The target is a cysteine proteinase inhibitor from spinach (Spinacia oleracea). The site is one face of a helix, together with neighbouring strands and a loop, and the binder is a 113-residue nanobody.

Target sequence: MRRSLALGGLEPVDPNSPKIQEVSAWAVNQYNKEQGESLKFVRALDAKKQLVNGMNYYIVLEATSDGLPSPNPYLRNNFSVKVYEQASTDTLELLEFKPLLQENARIAIPN

Starting nanobody: DVQLQASGGGSVQAGGSLRLSCVASQNISDFVVVGWYRQVPGSQRERVALIIYDKIIYAGSVEGRFTISRDNAKNSIYLQMNNLKPEDSAVYYCRAVYSRIYWGQGTQVTVSS

This is the structural model for those sequences.
């Protein structure tokens, strides 16, 4: 019998936890396959989970073409990611993978 | 569909070593997450070691004693287990994440004092 959890609640998760590292790396790989990109997961910056019919993970992560952290804050290398995991079937689904608009992009107005 | 075949378990005296192997049915170079888990009867499976791209994560109880590696040319994932303790006795499972999560069959490790 599955343990009953509060549905719909967002719970913070340690972004350095092995679970978040695994889900993040998978999400970047899935994004690459869907979009023809070659990003490598660098690190998770923030993570939350949400009990639904399964589990949603909401992750802010960095990914770069060489797998190294960017020293330049003006480069768009952070992403907002949502992943659905259904443990009963051992499946993952990438629901959202979007670049975050960097705050420095508003400061670095072209012209 | 990916199949994982784990082997290399057995019985050993405390302080001894074992090397576990896991062979995949297809090329593992695309598997960005591979690892080993273990389970004692009545408990949940616990993470022992993961490779995530080129990063390696160990459970604290095995750090410094166990070494995970992969050989993409042989489609294999290894766990070298040194200085084994009775607490390491468990069924060990390899695991990979690709299109979905794949588990190998367990291999029993028994460490006697």
């Amino acid at each position: 019998m599955r343990r009953s959890l509060a549905l719909g609640g967002l719970e913070p998760v340690d972004p350095n936890s092995p679970k978040i590292q695994e889900v993040s790396a998978w999400a970047v790989n899935q994004y690459n396959k869907e979009q023809g990109e070659s990003l490598k997961f660098v690190r998770a910056l923030d993570a939350k989970k949400q009990l639904v019919n399964g589990m949603n993970y909401y992750i802010v992560l960095e990914a770069t073409s060489d797998g190294l952290p960017s020293p330049n804050p003006y480069l768009r290398n952070n992403f907002s990611v949502k992943v659905y995991e259904q443990a009963s079937t051992d499946t993952l689904e990438l629901l959202e993978f979007k670049p975050l608009l960097q705050e420095n992009a508003r400061i670095a107005i072209p012209n | 569909d990916v199949q994982l075949q784990a082997s290399g378990g057995g019985s050993v005296q405390a302080g001894g070593s074992l090397r576990l192997s896991c062979v995949a049915s297809q090329n593992i170079s695309d598997f960005v997450v591979v690892g080993w888990y273990r389970q004692v009867p009545g408990s949940q499976r616990e993470r022992v070691a993961l490779i995530i791209y080129d990063k390696i994560i160990y459970a604290g109880s095995v750090e410094g004693r166990f070494t995970i590696s992969r050989d993409n040319a042989k489609n294999s994932i290894y766990l070298q287990m040194n200085n084994l303790k009775p607490e390491d006795s468990a069924v060990y499972y390899c695991r990979a994440v690709y299109s979905r999560i794949y588990w190998g069959q367990g291999t029993q490790v028994t460490v006697s004092s």

The helix presents target residues from P18 to K33, flanked by F41 and V42 on one side and T89 to L92 on the other. Numbering runs sequentially along each chain and follows no antibody scheme. Every structure and change in binding here is computed, not measured. Each mutant is compared with the parent sequence, the best design so far.

## Mutant 1: L50W

Is L50W a favourable change for binding? No, it is predicted to be very unfavourable. The binder's L50, in CDR2, only grazes target P18, and with tryptophan there the complex cannot be modelled reliably. The large ring probably needs more room than this spot offers.

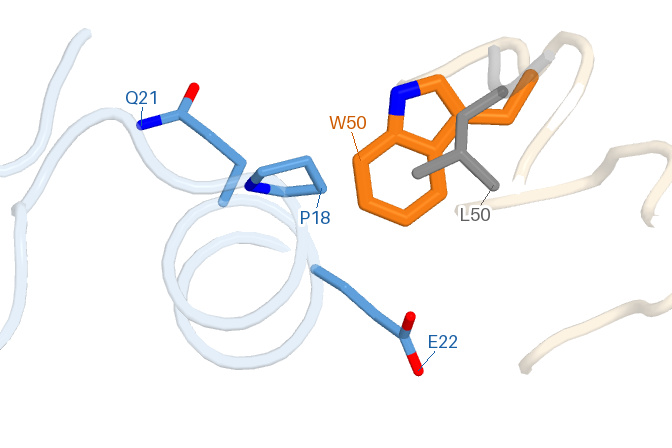
L50W beside target P18, Q21 and E22, with the old side chain gray, the new one orange and target residues blue. Dashes in these pictures mark polar contacts in a single prediction; the description keeps to bonds found in a majority of the models.

## Mutant 2: V32G

If V32G were made, would binding suffer? Yes, predicted binding suffers badly. In CDR1, V32 rests against A25 and N29 of the target helix. Glycine removes that side chain and loosens the backbone, either of which could explain why the mutant finds no dependable fit.

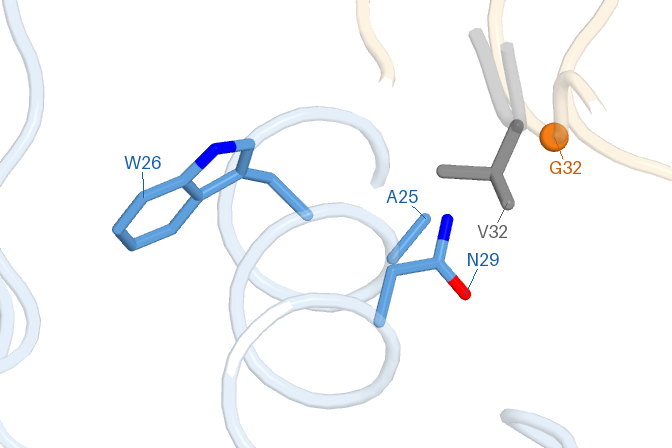
V32G with target A25, W26 and N29.

## Mutant 3: V33H

If we make V33H, do we lose affinity? Yes, predicted affinity falls sharply. The binder's V33, also in CDR1, lies against target E22. Histidine might seem a good partner for glutamate, but no convincing complex forms, suggesting that its ring is too bulky here.

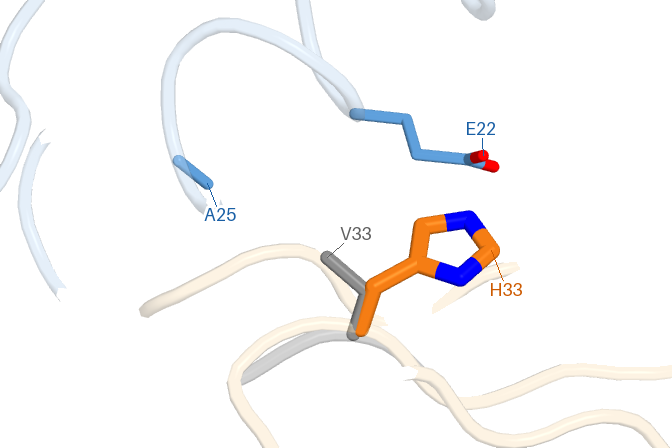
V33H laid onto the parent's pose, with target E22 and A25.

## Mutant 4: V33A, I52V, S99D

Does combining V33A, I52V and S99D enhance affinity, reduce it or leave it alone? It greatly enhances predicted affinity. A33 keeps valine's contact with target E22, and CDR2 residue 52 moves from target Q21 to E22. In CDR3, S99 has no steady partner, whereas D99 hydrogen-bonds through its backbone to target W26.

Elsewhere, the binder's V32 gains target W26 and its L50 settles against target P18, while its K55 trades a hydrogen bond to the target's V42 backbone for one to Q21. Smaller side chains may let the nanobody sit more snugly on the helix, though no single swap can take the credit. This mutant becomes the parent sequence.

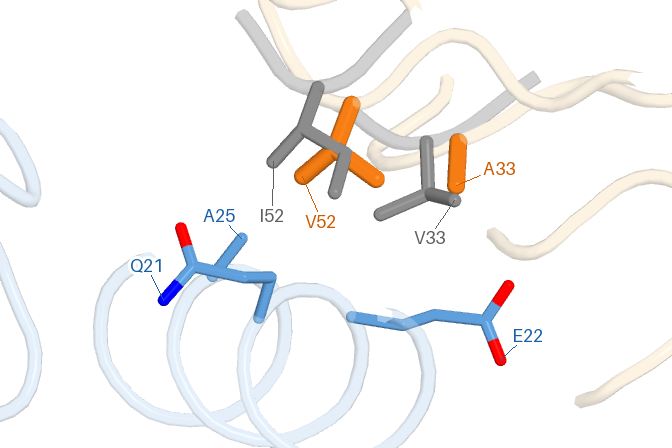
I52V and V33A with target Q21, E22 and A25.

## Mutant 5: Y98K

Could you say whether Y98K favours binding? It is predicted to be about neutral. Tyrosine and lysine at this CDR3 position both hydrogen-bond to target W26 through the backbone, which probably explains why such different side chains fare alike. The parent sequence keeps Y98.

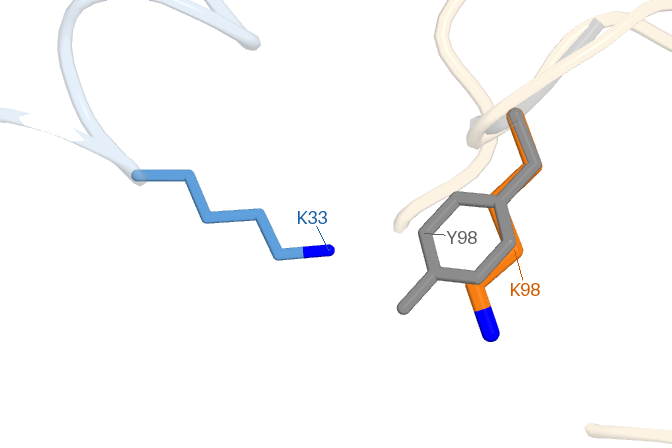
Y98K near target K33.

## Mutant 6: V32W

Would binding suffer with V32W? Yes, the predicted loss is large. The binder's V32 now nestles among target A25, W26 and N29, and tryptophan leaves no credible binding arrangement. Since glycine also fares badly, this position seems to need a side chain of modest size.

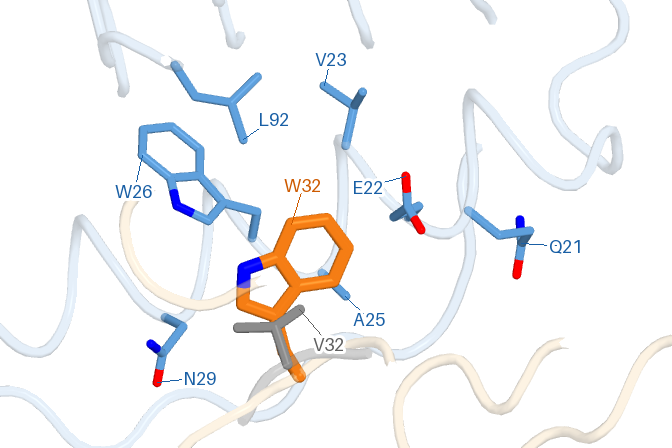
V32W laid onto the parent's pose, with target residues including A25, W26 and N29.

## Mutant 7: I57R

Do we lose affinity by making I57R? Yes, computed affinity drops steeply. I57 in CDR2 makes a nonpolar contact with the ring of target P18. Arginine, long and charged, is probably a poor substitute against proline, and the mutant cannot be placed with any certainty.

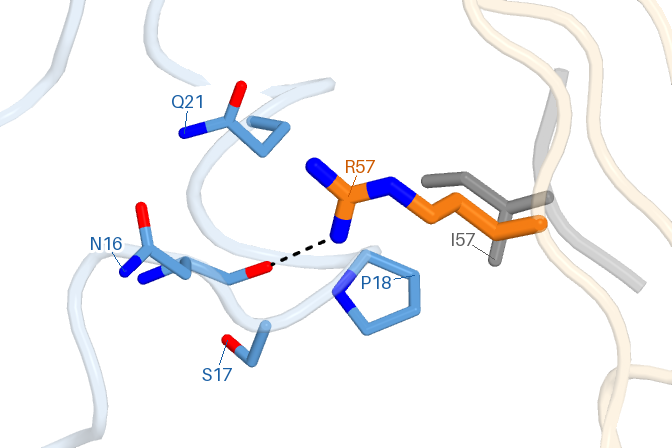
I57R with target N16, S17, P18 and Q21.

## Mutant 8: V52S, Y98M, R100H

How should the V52S, Y98M and R100H mutant be classified? As strongly affinity-reducing in the prediction, with no reliable complex. In the parent, V52 touches target E22, Y98 bonds to target W26, and R100 in CDR3 bonds to the target's T89 backbone while leaning on D90. Serine's polarity or histidine's shorter reach could be responsible, but the swaps cannot be separated.

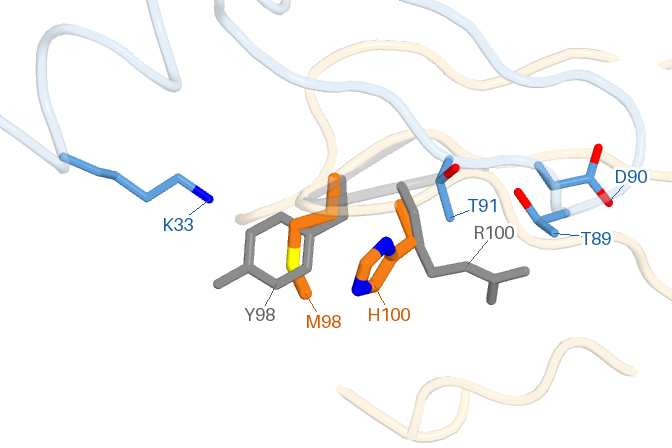
R100H and Y98M laid onto the parent's pose, with target K33, T89, D90 and T91.

## Mutant 9: V52A

Is V52A favourable? No, it is predicted to be highly unfavourable. The binder's V52 sits against target E22, and trimming it to alanine leaves the docking uncertain. Both isoleucine and valine reach the helix from here, so a branched nonpolar side chain appears necessary to fill the space.

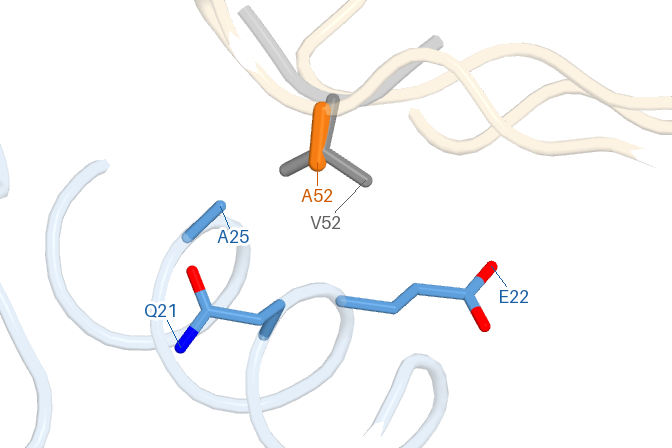
V52A with target Q21, E22 and A25.

## Mutant 10: Y53N

If Y53N were made, would binding suffer? No, predicted binding improves. In CDR2, Y53 touches target A25 and F41 and hydrogen-bonds to the A25 backbone. N53 stays against F41 and bonds to that residue's backbone instead, while the binder's V52 shifts from target E22 to Q21. The short amide seems well suited to the strand's backbone. This mutant becomes the parent sequence.

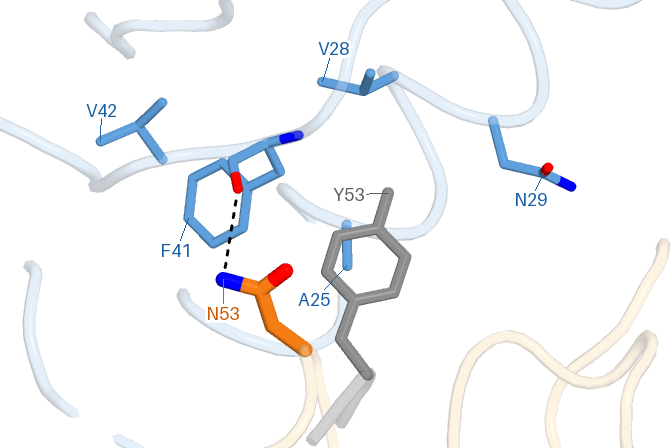
Y53N with target A25, V28, N29, F41 and V42.

## Mutant 11: V97A, Y98E, D99S

If we make V97A, Y98E and D99S, do we lose affinity? Yes, predicted affinity falls a long way, and no trustworthy pose remains. In the parent's CDR3, V97 lies against target E22 and W26, while the backbones of residues 98 and 99 bond to W26. Losing valine's bulk is one plausible cause, but the other swaps may contribute.

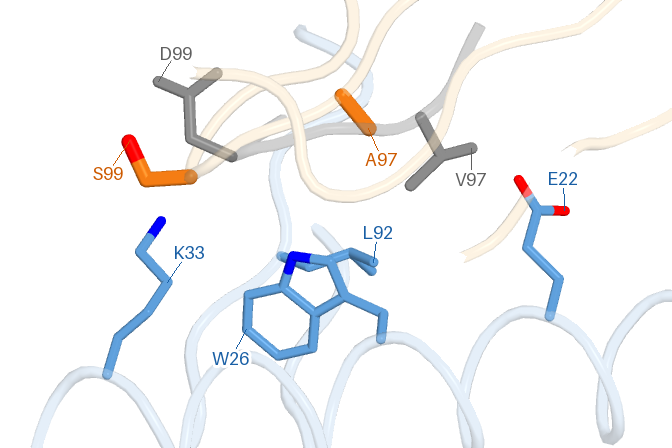
D99S and V97A with target E22, W26, K33 and L92.

## Mutant 12: I57V

Is I57V affinity-enhancing, affinity-reducing or neutral? It is predicted to reduce affinity. Valine still touches target P18, and the binder's V52 and R100 gain contacts with target E22 and T91 respectively. However, its N53 loses the hydrogen bond to the target's F41 backbone. Removing one carbon may tilt CDR2 enough to break that bond.

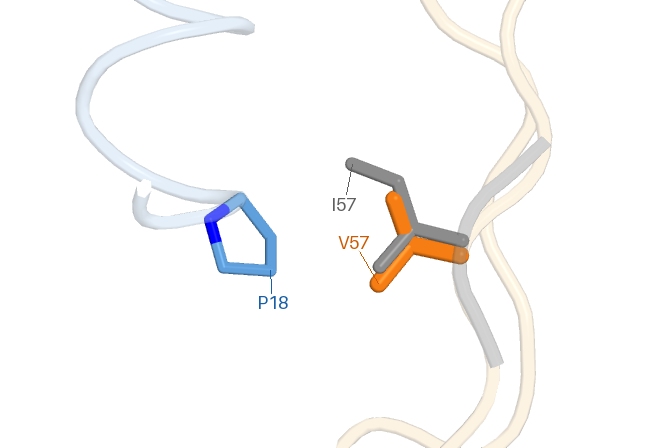
I57V with target P18.

## Mutant 13: I101R

Would you call I101R a favourable change? No, the prediction is strongly unfavourable. I101 in CDR3 rests on target D90 and shares a backbone-to-backbone hydrogen bond with it. Arginine loses that bond, forms salt bridges with target E22, E85 and D90, and touches L92, but also approaches the target's positively charged K19.

The pose shifts, and the binder's V32, A33 and N53 lose their hold on target W26, E22 and F41 respectively. The new salt bridges apparently cannot repay the disturbed fit.

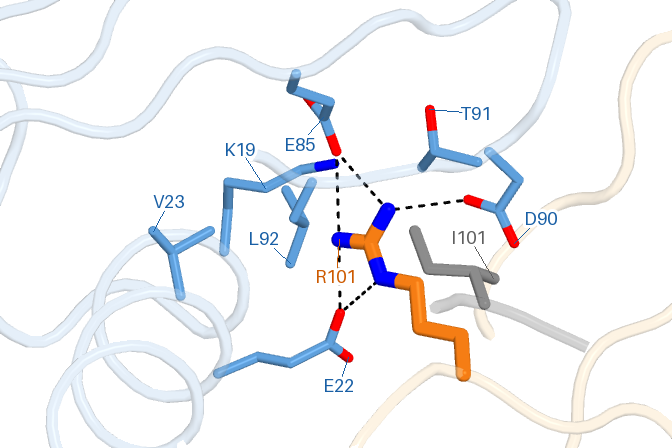
I101R with target residues including K19, E22, E85, D90 and L92.

## Mutant 14: D99V

Does binding suffer under D99V? Yes, modelled binding is much weaker. The backbone bond to target W26 survives, and the binder's V52 regains target E22, but its N53 loses both contacts with target F41. Aspartate may help shape CDR3 or complement the target's nearby K33, though the local contacts do not explain this distant loss.

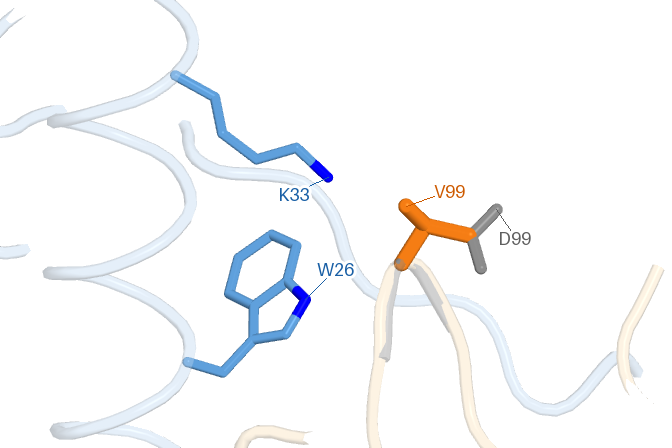
D99V with target W26 and K33.

## Mutant 15: K55Q, V97I, D99M

Do K55Q, V97I and D99M together cost affinity? Yes, a great deal in the prediction, which yields no settled complex. The parent's K55 in CDR2 only brushes target Q21, while V97 meets target E22 and W26, and D99 bonds to W26. Crowding at 97 or the missing aspartate could matter, but neither is isolated here.

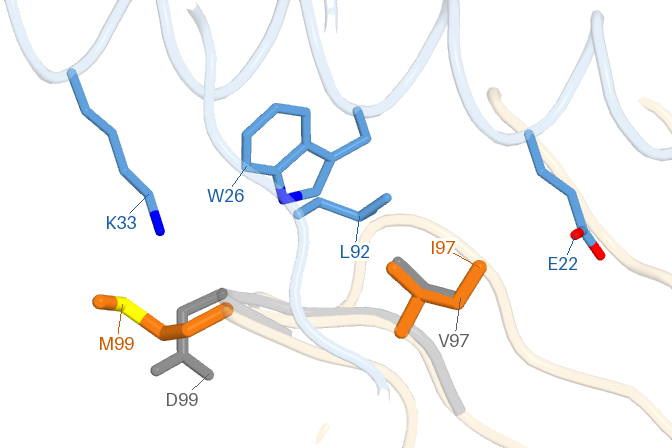
V97I and D99M with target E22, W26, K33 and L92.

## Mutant 16: V32Y, L50R, R95L

How does the V32Y, L50R and R95L mutant classify? As sharply affinity-reducing in the model, with its placement unresolved. Tyrosine puts a ring where V32 fits the target helix, and arginine puts a charge where L50 meets target P18. In CDR3, R95L relieves a close approach to the like-charged target K19 but removes a salt bridge to E22. Any of the three could do harm.

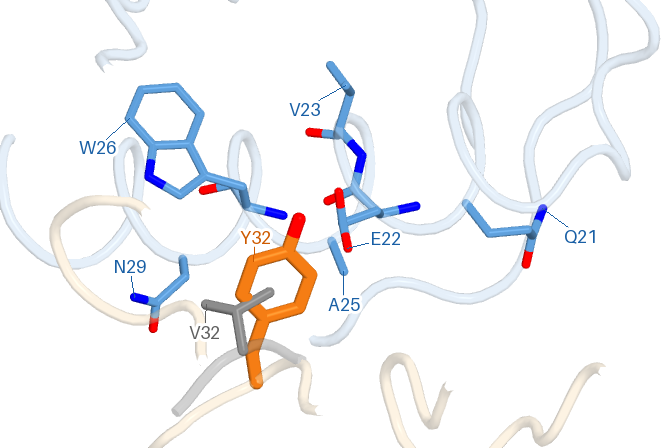
V32Y laid onto the parent's pose, with target residues including A25, W26 and N29.

## Mutant 17: V32L, A33K, N53W

Is the combination of V32L, A33K and N53W favourable? No, it is predicted to be very unfavourable, giving no believable complex. The swaps enlarge the binder residues facing target A25, W26 and N29 (32), E22 (33) and F41 (53), and remove asparagine's hydrogen-bonding amide. Crowding is a likely cause, although no one swap can be blamed.

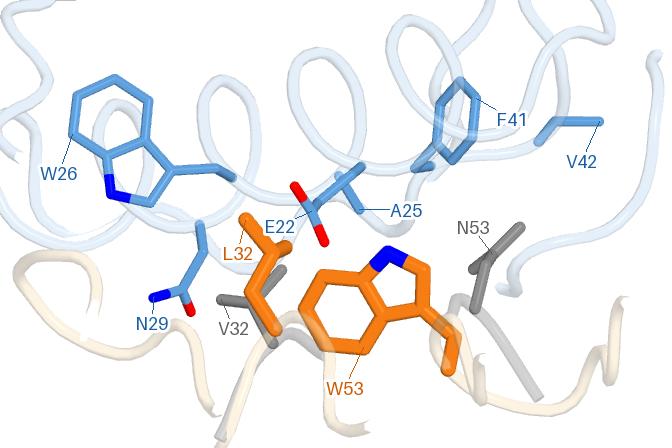
V32L and N53W laid onto the parent's pose, with target E22, A25, W26, N29, F41 and V42.

## Mutant 18: R95E, R100S, I101L

If R95E, R100S and I101L were made, would binding suffer? Yes, predicted binding suffers severely, and the pose becomes uncertain. Glutamate at 95 might suit target K19, but would be expected to repel target E22, the arginine's partner. The other swaps alter both binder side chains resting on target D90, so the cause remains open.

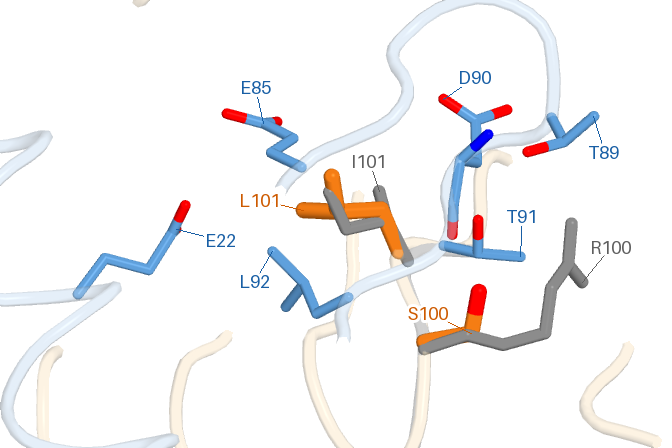
I101L and R100S laid onto the parent's pose, with target E22, E85, T89, D90, T91 and L92.

## The resulting design

The best design overall is mutant 10, carrying V33A, I52V, Y53N and S99D. Its interface is modelled with confidence, and it is predicted to bind far better than the starting nanobody.

Final sequence: DVQLQASGGGSVQAGGSLRLSCVASQNISDFVAVGWYRQVPGSQRERVALIVNDKIIYAGSVEGRFTISRDNAKNSIYLQMNNLKPEDSAVYYCRAVYDRIYWGQGTQVTVSS

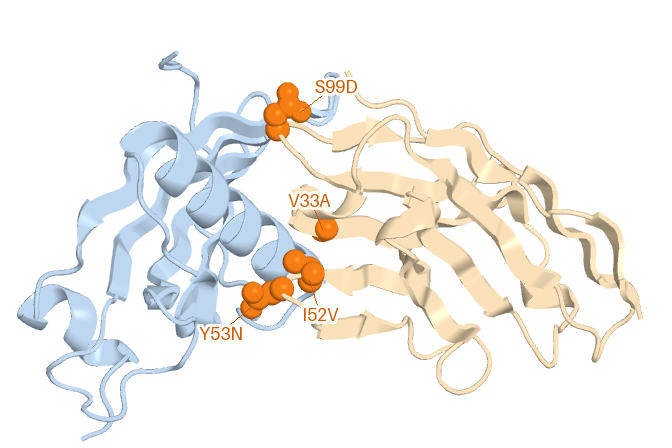
The final complex, with the target pale blue, the binder pale orange and side chains that differ from the start as orange spheres.

Against the target helix, the predictions favour closely sized nonpolar side chains: valine at binder position 32, a small residue at 33, valine at 52, and L50 and I57 against target P18. At 53 they favour asparagine bonding to the target's F41 backbone.

In CDR3, the favoured design keeps V97 against target E22 and W26, R95 paired with E22, and R100 at target T89 and D90, although these three are only ever swapped in combinations. Position 98 accepts tyrosine or lysine, while aspartate is preferred to valine at 99 and isoleucine to arginine at 101.

The predictions argue against large rings at 32, 33 and 50, against shrinking the final residues at 32, 52 and 57, and against arginine at 57 or 101. This target appears to reward a close fit and intact backbone hydrogen bonds more than extra salt bridges.